Biochemist: The target is an anti-sigma factor antagonist from Streptomycetaceae: MPQPQLTVHRQDRGNRALITLAGEIDLESAPLVRLSLEQCLRDGIRAIDIDLTHVTFCDCSGLNAFLLAAQQTTAVGGTLRLHHPPPMLARMLDLIGPPAALVPVSPDGPVALVPVLSGDKP

The starting design is a 72-residue minibinder: SEWERRYEERLERFRELIEELSREFGVNVKAQADFLEKLSEVPPGREEEYEEVLEEVIRLLERRIEKRRRRQ

Here is the predicted structure of the unmutated complex.
């Protein structure tokens, strides 16, 4: 009860995981997001769905954690999907462009966070 | 232009907040500094979009600092 700034709940189904985040993602809590997603990949998860419905705050630290997770997930051939991303997170991702983009999976469903591998010139 | 001057003032505000957060609370602000650099280079035709995002990240950071002060 006292002050968990962010809660993380993980439900596995085969090689898929649903990660439910609730609360605030900032400088102090972003490492928890990063570590949780890294553990999924170490456990053999290859399809990560993140439910952001109950995330009430997400800043540049949260953005950075999701970008890193997307890169790591893609590096092992997996997918990372965001459900109900806060509009500000989506705006920040669109504004910075590569290495990531949000790709709708379906009109009303989740968006895939897809890194763009263009560290070099195209 | 008048827009560029106002935008630069808002960038300065964001930078001041980043420094305040780092100095007062001793936290790593690399993510915020990196995003400030991205906001400093506005492509032609995207001025309004950049302005809207800049104002919102300023608001978010102000809330974060206020919340941390209340915890102390």
């Amino acid at each position: 009860m006292p002050q968990p700034q962010l809660t993380v709940h993980r439900q596995d189904r085969g090689n898929r995981a649903l990660i439910t985040l609730a609360g605030e993602i900032d400088l102090e809590s972003a490492p928890l997001v990063r570590l949780s997603l890294e553990q999924c990949l170490r456990d053999g998860i290859r399809a990560i769905d993140i439910d952001l419905t109950h995330v009430t705050f997400c800043d540049c630290s949260g953005l950075n954690a999701f970008l890193l997770a997307a890169q790591q997930t893609t590096a092992v051939g997996g997918t990372l999907r965001l459900h109900h991303p806060p509009p500000m997170l989506a705006r920040m991702l669109d504004l910075i462009g590569p290495p990531a983009a949000l790709v709708p999976v379906s009109p009303d469903g989740p968006v895939a966070l897809v890194p763009v591998l263009s560290g070099d010139k195209p | 232009s008048e827009w560029e001057r106002r935008y630069e003032e808002r960038l300065e505000r964001f930078r001041e907040l980043i420094e305040e957060l780092s100095r007062e609370f001793g936290v790593n602000v690399k993510a915020q500094a990196d995003f400030l650099e991205k906001l400093s280079e506005v492509p032609p035709g995207r001025e309004e979009e950049y302005e809207e995002v800049l104002e919102e990240v300023i608001r978010l950071l102000e809330r974060r600092i206020e919340k941390r002060r209340r915890r102390q």

Structural biologist: Every structure and binding effect we discuss is a computer prediction, with nothing measured.

Biochemist: Round one pairs E56L with R71T in the binder's third helix. E56 rests against target M88, and R71 forms a salt bridge with target E28. Will they let the binder engage the target more strongly?

Structural biologist: No, less strongly, by prediction. No reliable pose emerges, so the new contacts are unknown. Losing the salt bridge may contribute, but I can't separate the mutations. The starting design remains the template, the best so far, on which each round builds.

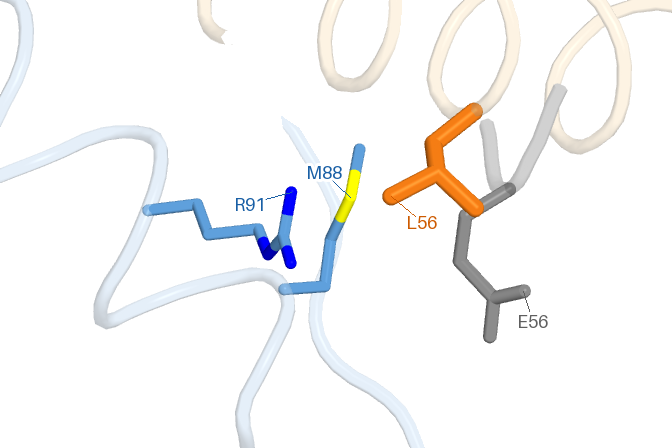
E56L near target M88 and R91, with the old side chain gray, the new one orange and target residues blue. These views use one predicted model apiece and draw its polar contacts as dashes; some don't hold up in repeat predictions, and the text doesn't count them.

Biochemist: Next is D34L in helix 2, where D34 has no steady target contact. Tell me plainly whether it helps or harms binding.

Structural biologist: It harms predicted binding badly, and the binder can't be placed with confidence. Contacts don't explain this; perhaps a greasy leucine suits that spot on the helix poorly.

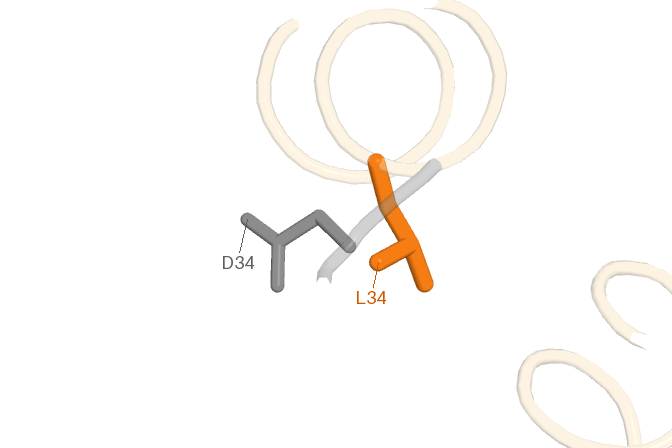
D34L, with no target residue close enough to draw.

Biochemist: In helix 3, binder R64 makes salt bridges to target E24 and D26 and leans on the latter. Will the target be bound less tightly after R64D?

Structural biologist: No, about equally tightly in the prediction, so the template stays. D64 gives up both bridges and touches target L27. That contact may compensate, or the bridges may be worth little.

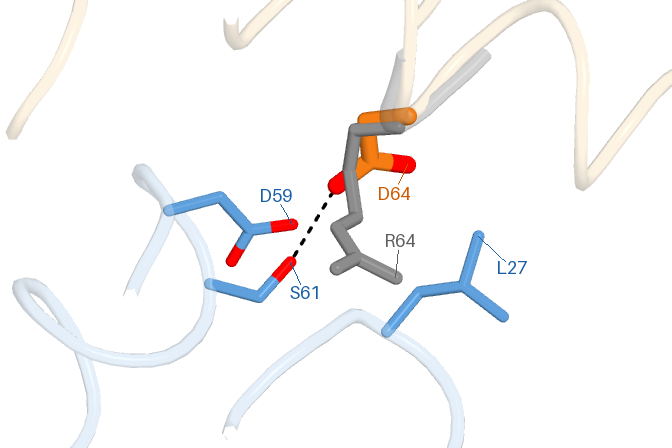
R64D with target L27, D59 and S61, the old binder laid onto the new pose.

Biochemist: Now two loop mutations, N28L and R46W. N28 only grazes target L27, while R46 pairs with target D94. Is this an upgrade?

Structural biologist: No, a predicted downgrade, with no dependable pose. Tryptophan can't replace arginine's charge pairing, which is a plausible cost, though N28L could also be responsible.

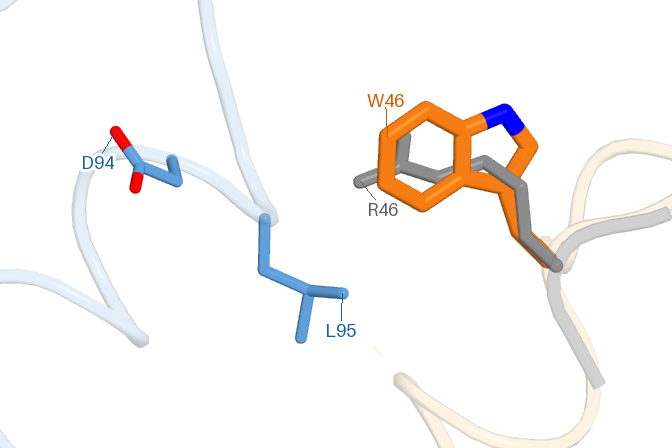
R46W beside target D94 and L95.

Biochemist: Take V53R with R68H, in helix 3. V53 nestles against target M88, R91 and L95; R68 lies along target E28 and forms a salt bridge to it. True or false: this variant binds less tightly than the template.

Structural biologist: True, it is predicted to bind far less tightly. Its placement is uncertain, but arginine would bring a positive charge into a largely nonpolar patch beside target R91, and histidine would probably weaken the bridge. Either could hurt.

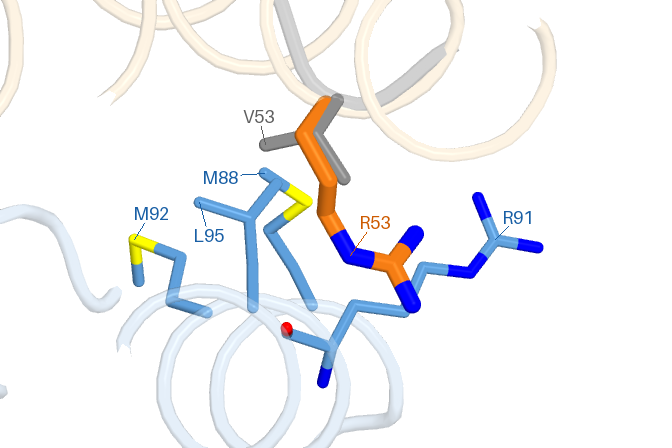
V53R with target M88, R91, M92 and L95, the variant laid onto the earlier design's pose.

Biochemist: Binder Q32, in helix 2, touches target C60 and hydrogen-bonds to target S61, and binder R46 has its bridge to target D94. Should I expect Q32G with R46K to boost binding?

Structural biologist: No, expect a steep decline. There is no trustworthy pose to inspect. Lysine keeps the charge, whereas glycine removes the hydrogen-bonding side chain and tends to loosen helices, so I suspect Q32G, without proof.

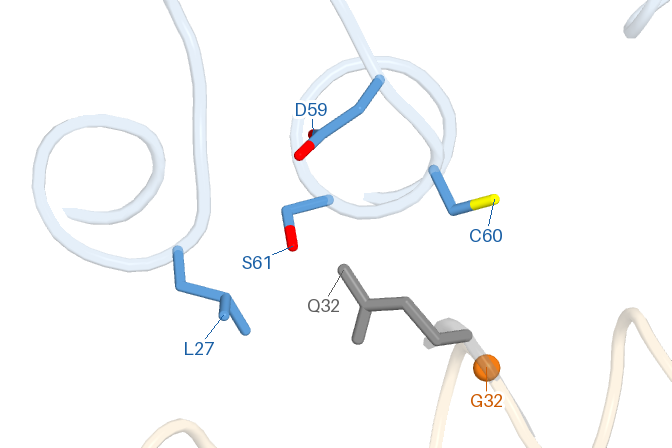
Q32G with target L27, D59, C60 and S61, the variant overlaid on the earlier design's pose.

Biochemist: Back in helix 3, V53 sits against target M88, R91 and L95, while V57 just brushes target M88 and M92. Will V53Y with V57F make the binder engage more strongly?

Structural biologist: No, much less strongly, as modelled, and no clear binding mode appears. Two aromatic rings a helical turn apart may overcrowd this face, though neither can be blamed individually.

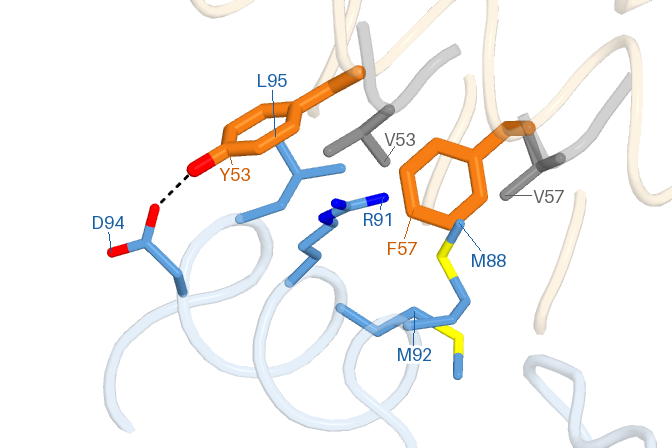
V53Y and V57F among target M88, R91, M92, D94 and L95.

Biochemist: Then Q32V with E56K, replacing the glutamine at target C60 and S61 and the glutamate on target M88. Plainly, does that help or harm?

Structural biologist: It harms computed binding severely, again leaving the pose unresolved. Valine's side chain can't hydrogen-bond, and lysine might repel target R91. Both rounds that replace binder Q32 fare badly, which suggests it matters, but each includes another mutation.

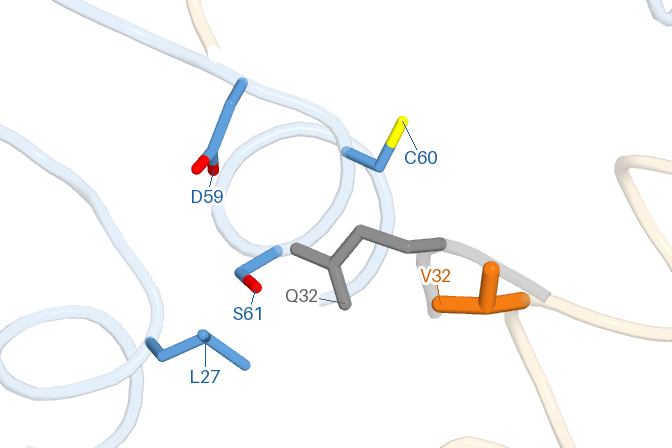
Q32V with target L27, D59, C60 and S61, the variant laid onto the earlier design's pose.

Biochemist: Now V57L alone, at the valine that scarcely reaches target M88 and M92. Will the target be bound less tightly?

Structural biologist: No, more tightly, the prediction says. Binder L57 settles against target C60 and M88. Leucine probably fills space that valine leaves empty, without a ring's bulk, and it also favors helices. V57L joins the template.

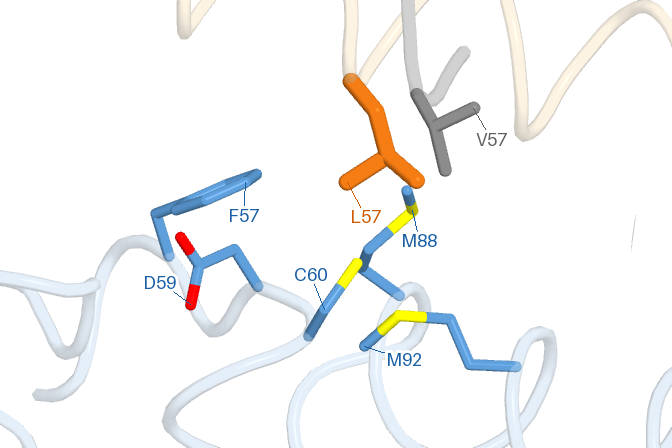
V57L among target F57, D59, C60, M88 and M92.

Biochemist: Next come E49A and L60M, both in helix 3. E49 lies near the like charge of target D94, and L60 rests on target F57. Is the pair an upgrade?

Structural biologist: Yes, a predicted upgrade, and both enter the template. A49 lightly touches target L95, while M60 spans target F57, D59 and M88. Relief of repulsion and broader packing are both plausible reasons; this round can't apportion the credit.

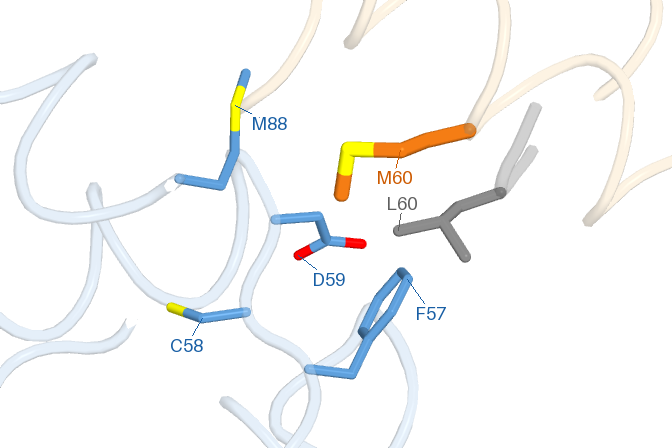
L60M beside target F57, C58, D59 and M88.

Biochemist: Binder Y7, in helix 1, makes no lasting contact with the target. True or false: the Y7R variant binds less tightly than the template.

Structural biologist: True, far less tightly by prediction. R7 makes no lasting contact either, and binder M60 loses its touch on target D59. The effect looks indirect: the tyrosine may help hold the binder's helices in position.

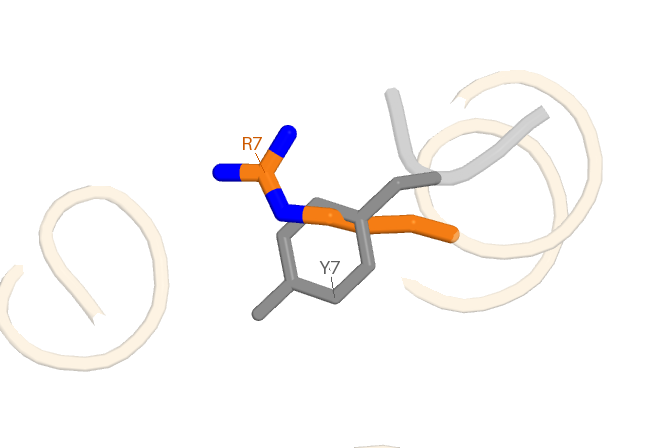
Y7R, with no target residue near enough to show.

Biochemist: Binder F35, in helix 2, presses against target C60, L63, M92 and I96. Binder L61, in helix 3, has no steady target contact. Should I expect F35L with L61G to boost binding?

Structural biologist: No, expect a large decline. L35 keeps its other partners but loses target C60, as does binder L57. The hydrogen bond from binder Q32 to target S61 and the bridge from binder R68 to target E28 also go, although binder L39 gains contact with target L95. A smaller anchor, a glycine-weakened helix, or both could explain such widespread loosening.

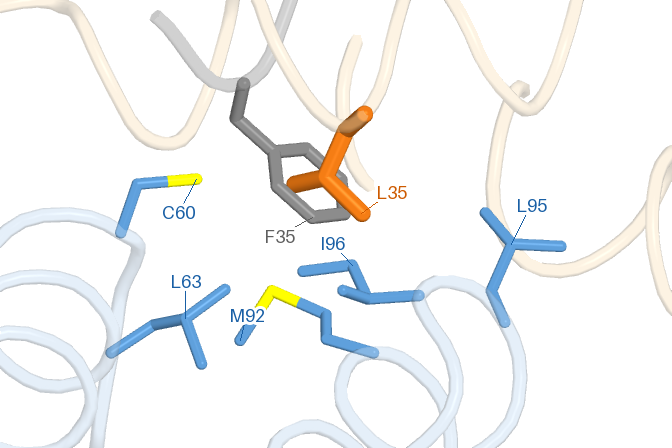
F35L among target C60, L63, M92, L95 and I96.

Biochemist: In the current template, R71, at the end of helix 3, only skims target E28. Will R71F let the binder engage more strongly?

Structural biologist: No, about as strongly in the model, so the template keeps arginine. F71 finds no consistent partner on the target, suggesting that this position is now peripheral.

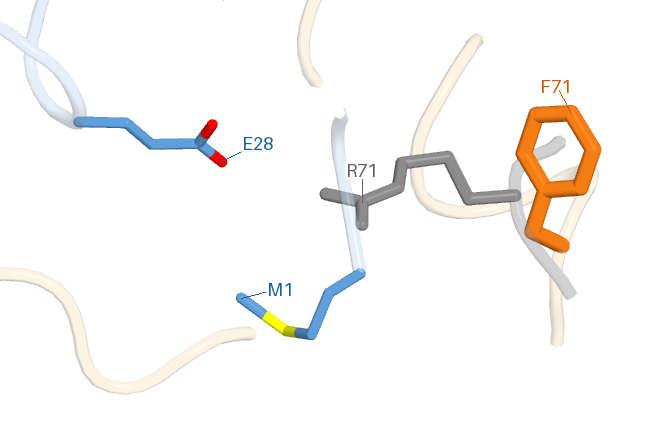
R71F with target M1 and E28.

Biochemist: A49E restores the glutamate where alanine grazes target L95. Tell me plainly whether it helps or harms.

Structural biologist: It harms predicted binding. E49 again sits near target D94, and binder M60 loses target D59 and M88, though binder R64 regains its bridge to target E24. This isolates position 49: alanine is the better of the two, probably because it avoids repulsion, and it stays.

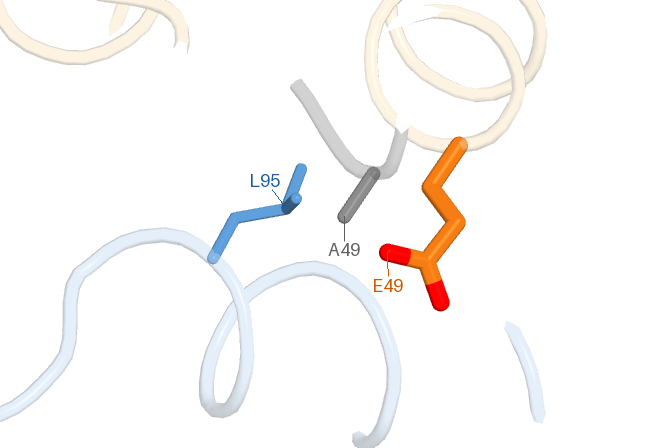
A49E beside target L95.

Biochemist: Consider M60D with R64K. M60 lies across target F57, D59 and M88, and R64 bridges to target D26. Will the target be bound less tightly afterward?

Structural biologist: No, more tightly, as computed, so both join the template. K64 keeps the bridge and also rests against target D26 and L27, which may help. D60 retains target F57 but puts a negative charge near target D59, so its contacts offer no obvious reason for a gain.

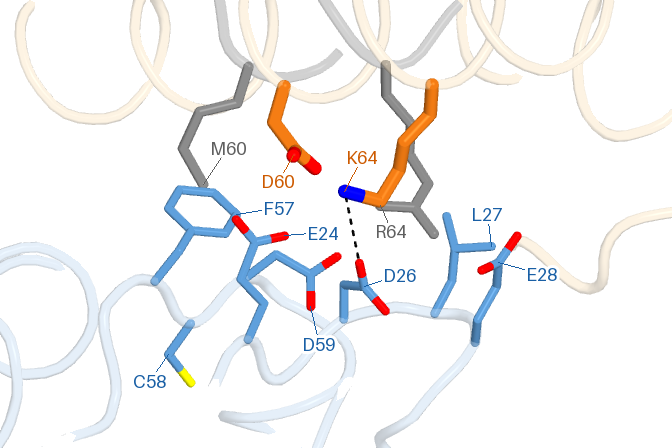
M60D and R64K with target E24, D26, L27, E28, F57, C58 and D59.

Biochemist: What about D60M, keeping K64? It replaces the aspartate that touches target F57 and sits near target D59. Is that an upgrade?

Structural biologist: No, a predicted downgrade. M60 again covers target F57, D59 and M88, yet with K64 present, aspartate does better. The contacts don't explain why, and they warn against assuming that broader packing always wins. The template keeps D60.

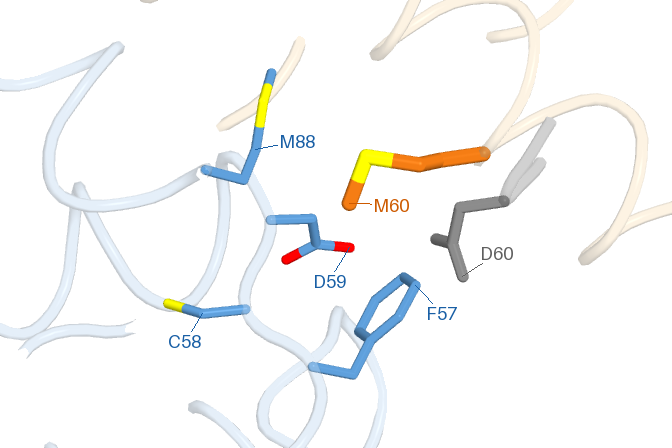
D60M beside target F57, C58, D59 and M88.

Biochemist: Which design comes out best overall?

Structural biologist: The one carrying E49A, V57L, L60D and R64K relative to the start. It is predicted to bind far better than the starting design, with a confidently modelled interface: SEWERRYEERLERFRELIEELSREFGVNVKAQADFLEKLSEVPPGREEAYEEVLEELIRDLERKIEKRRRRQ

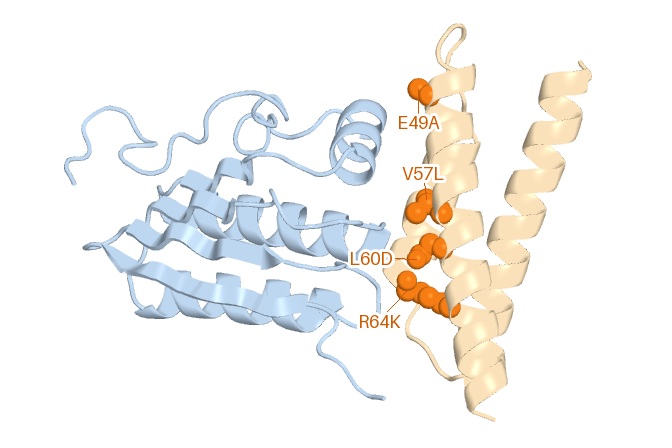
The whole final complex, target pale blue and binder pale orange, with side chains that differ from the start as orange spheres.

Biochemist: So what does this target want from a binder?

Structural biologist: The predictions favor a closely fitted nonpolar center. Binder F35 covers target C60, L63, M92 and I96; binder V53 meets target M88, R91 and L95; and binder L57 reaches target D59, C60 and M88. Leucine at 57 has direct support, while the case for an aromatic at 35 and a compact side chain at 53 rests on paired mutations.

Around that center, they favor polar partners: binder Q32 hydrogen-bonding to target S61, and positive side chains at binder 46, 64 and 68 facing target D94, D26 and E28, respectively. Not every bridge seems essential, since R64D changes little. Binder 49 does better as alanine than as an acid near target D94, and binder 60 prefers aspartate to methionine, at least alongside K64.

They argue against D34L and Y7R, even though neither original residue steadily touches the target. More tentatively, they discourage a charge at binder 53, aromatic rings at 53 and 57 together, and glycine within the contacting helices.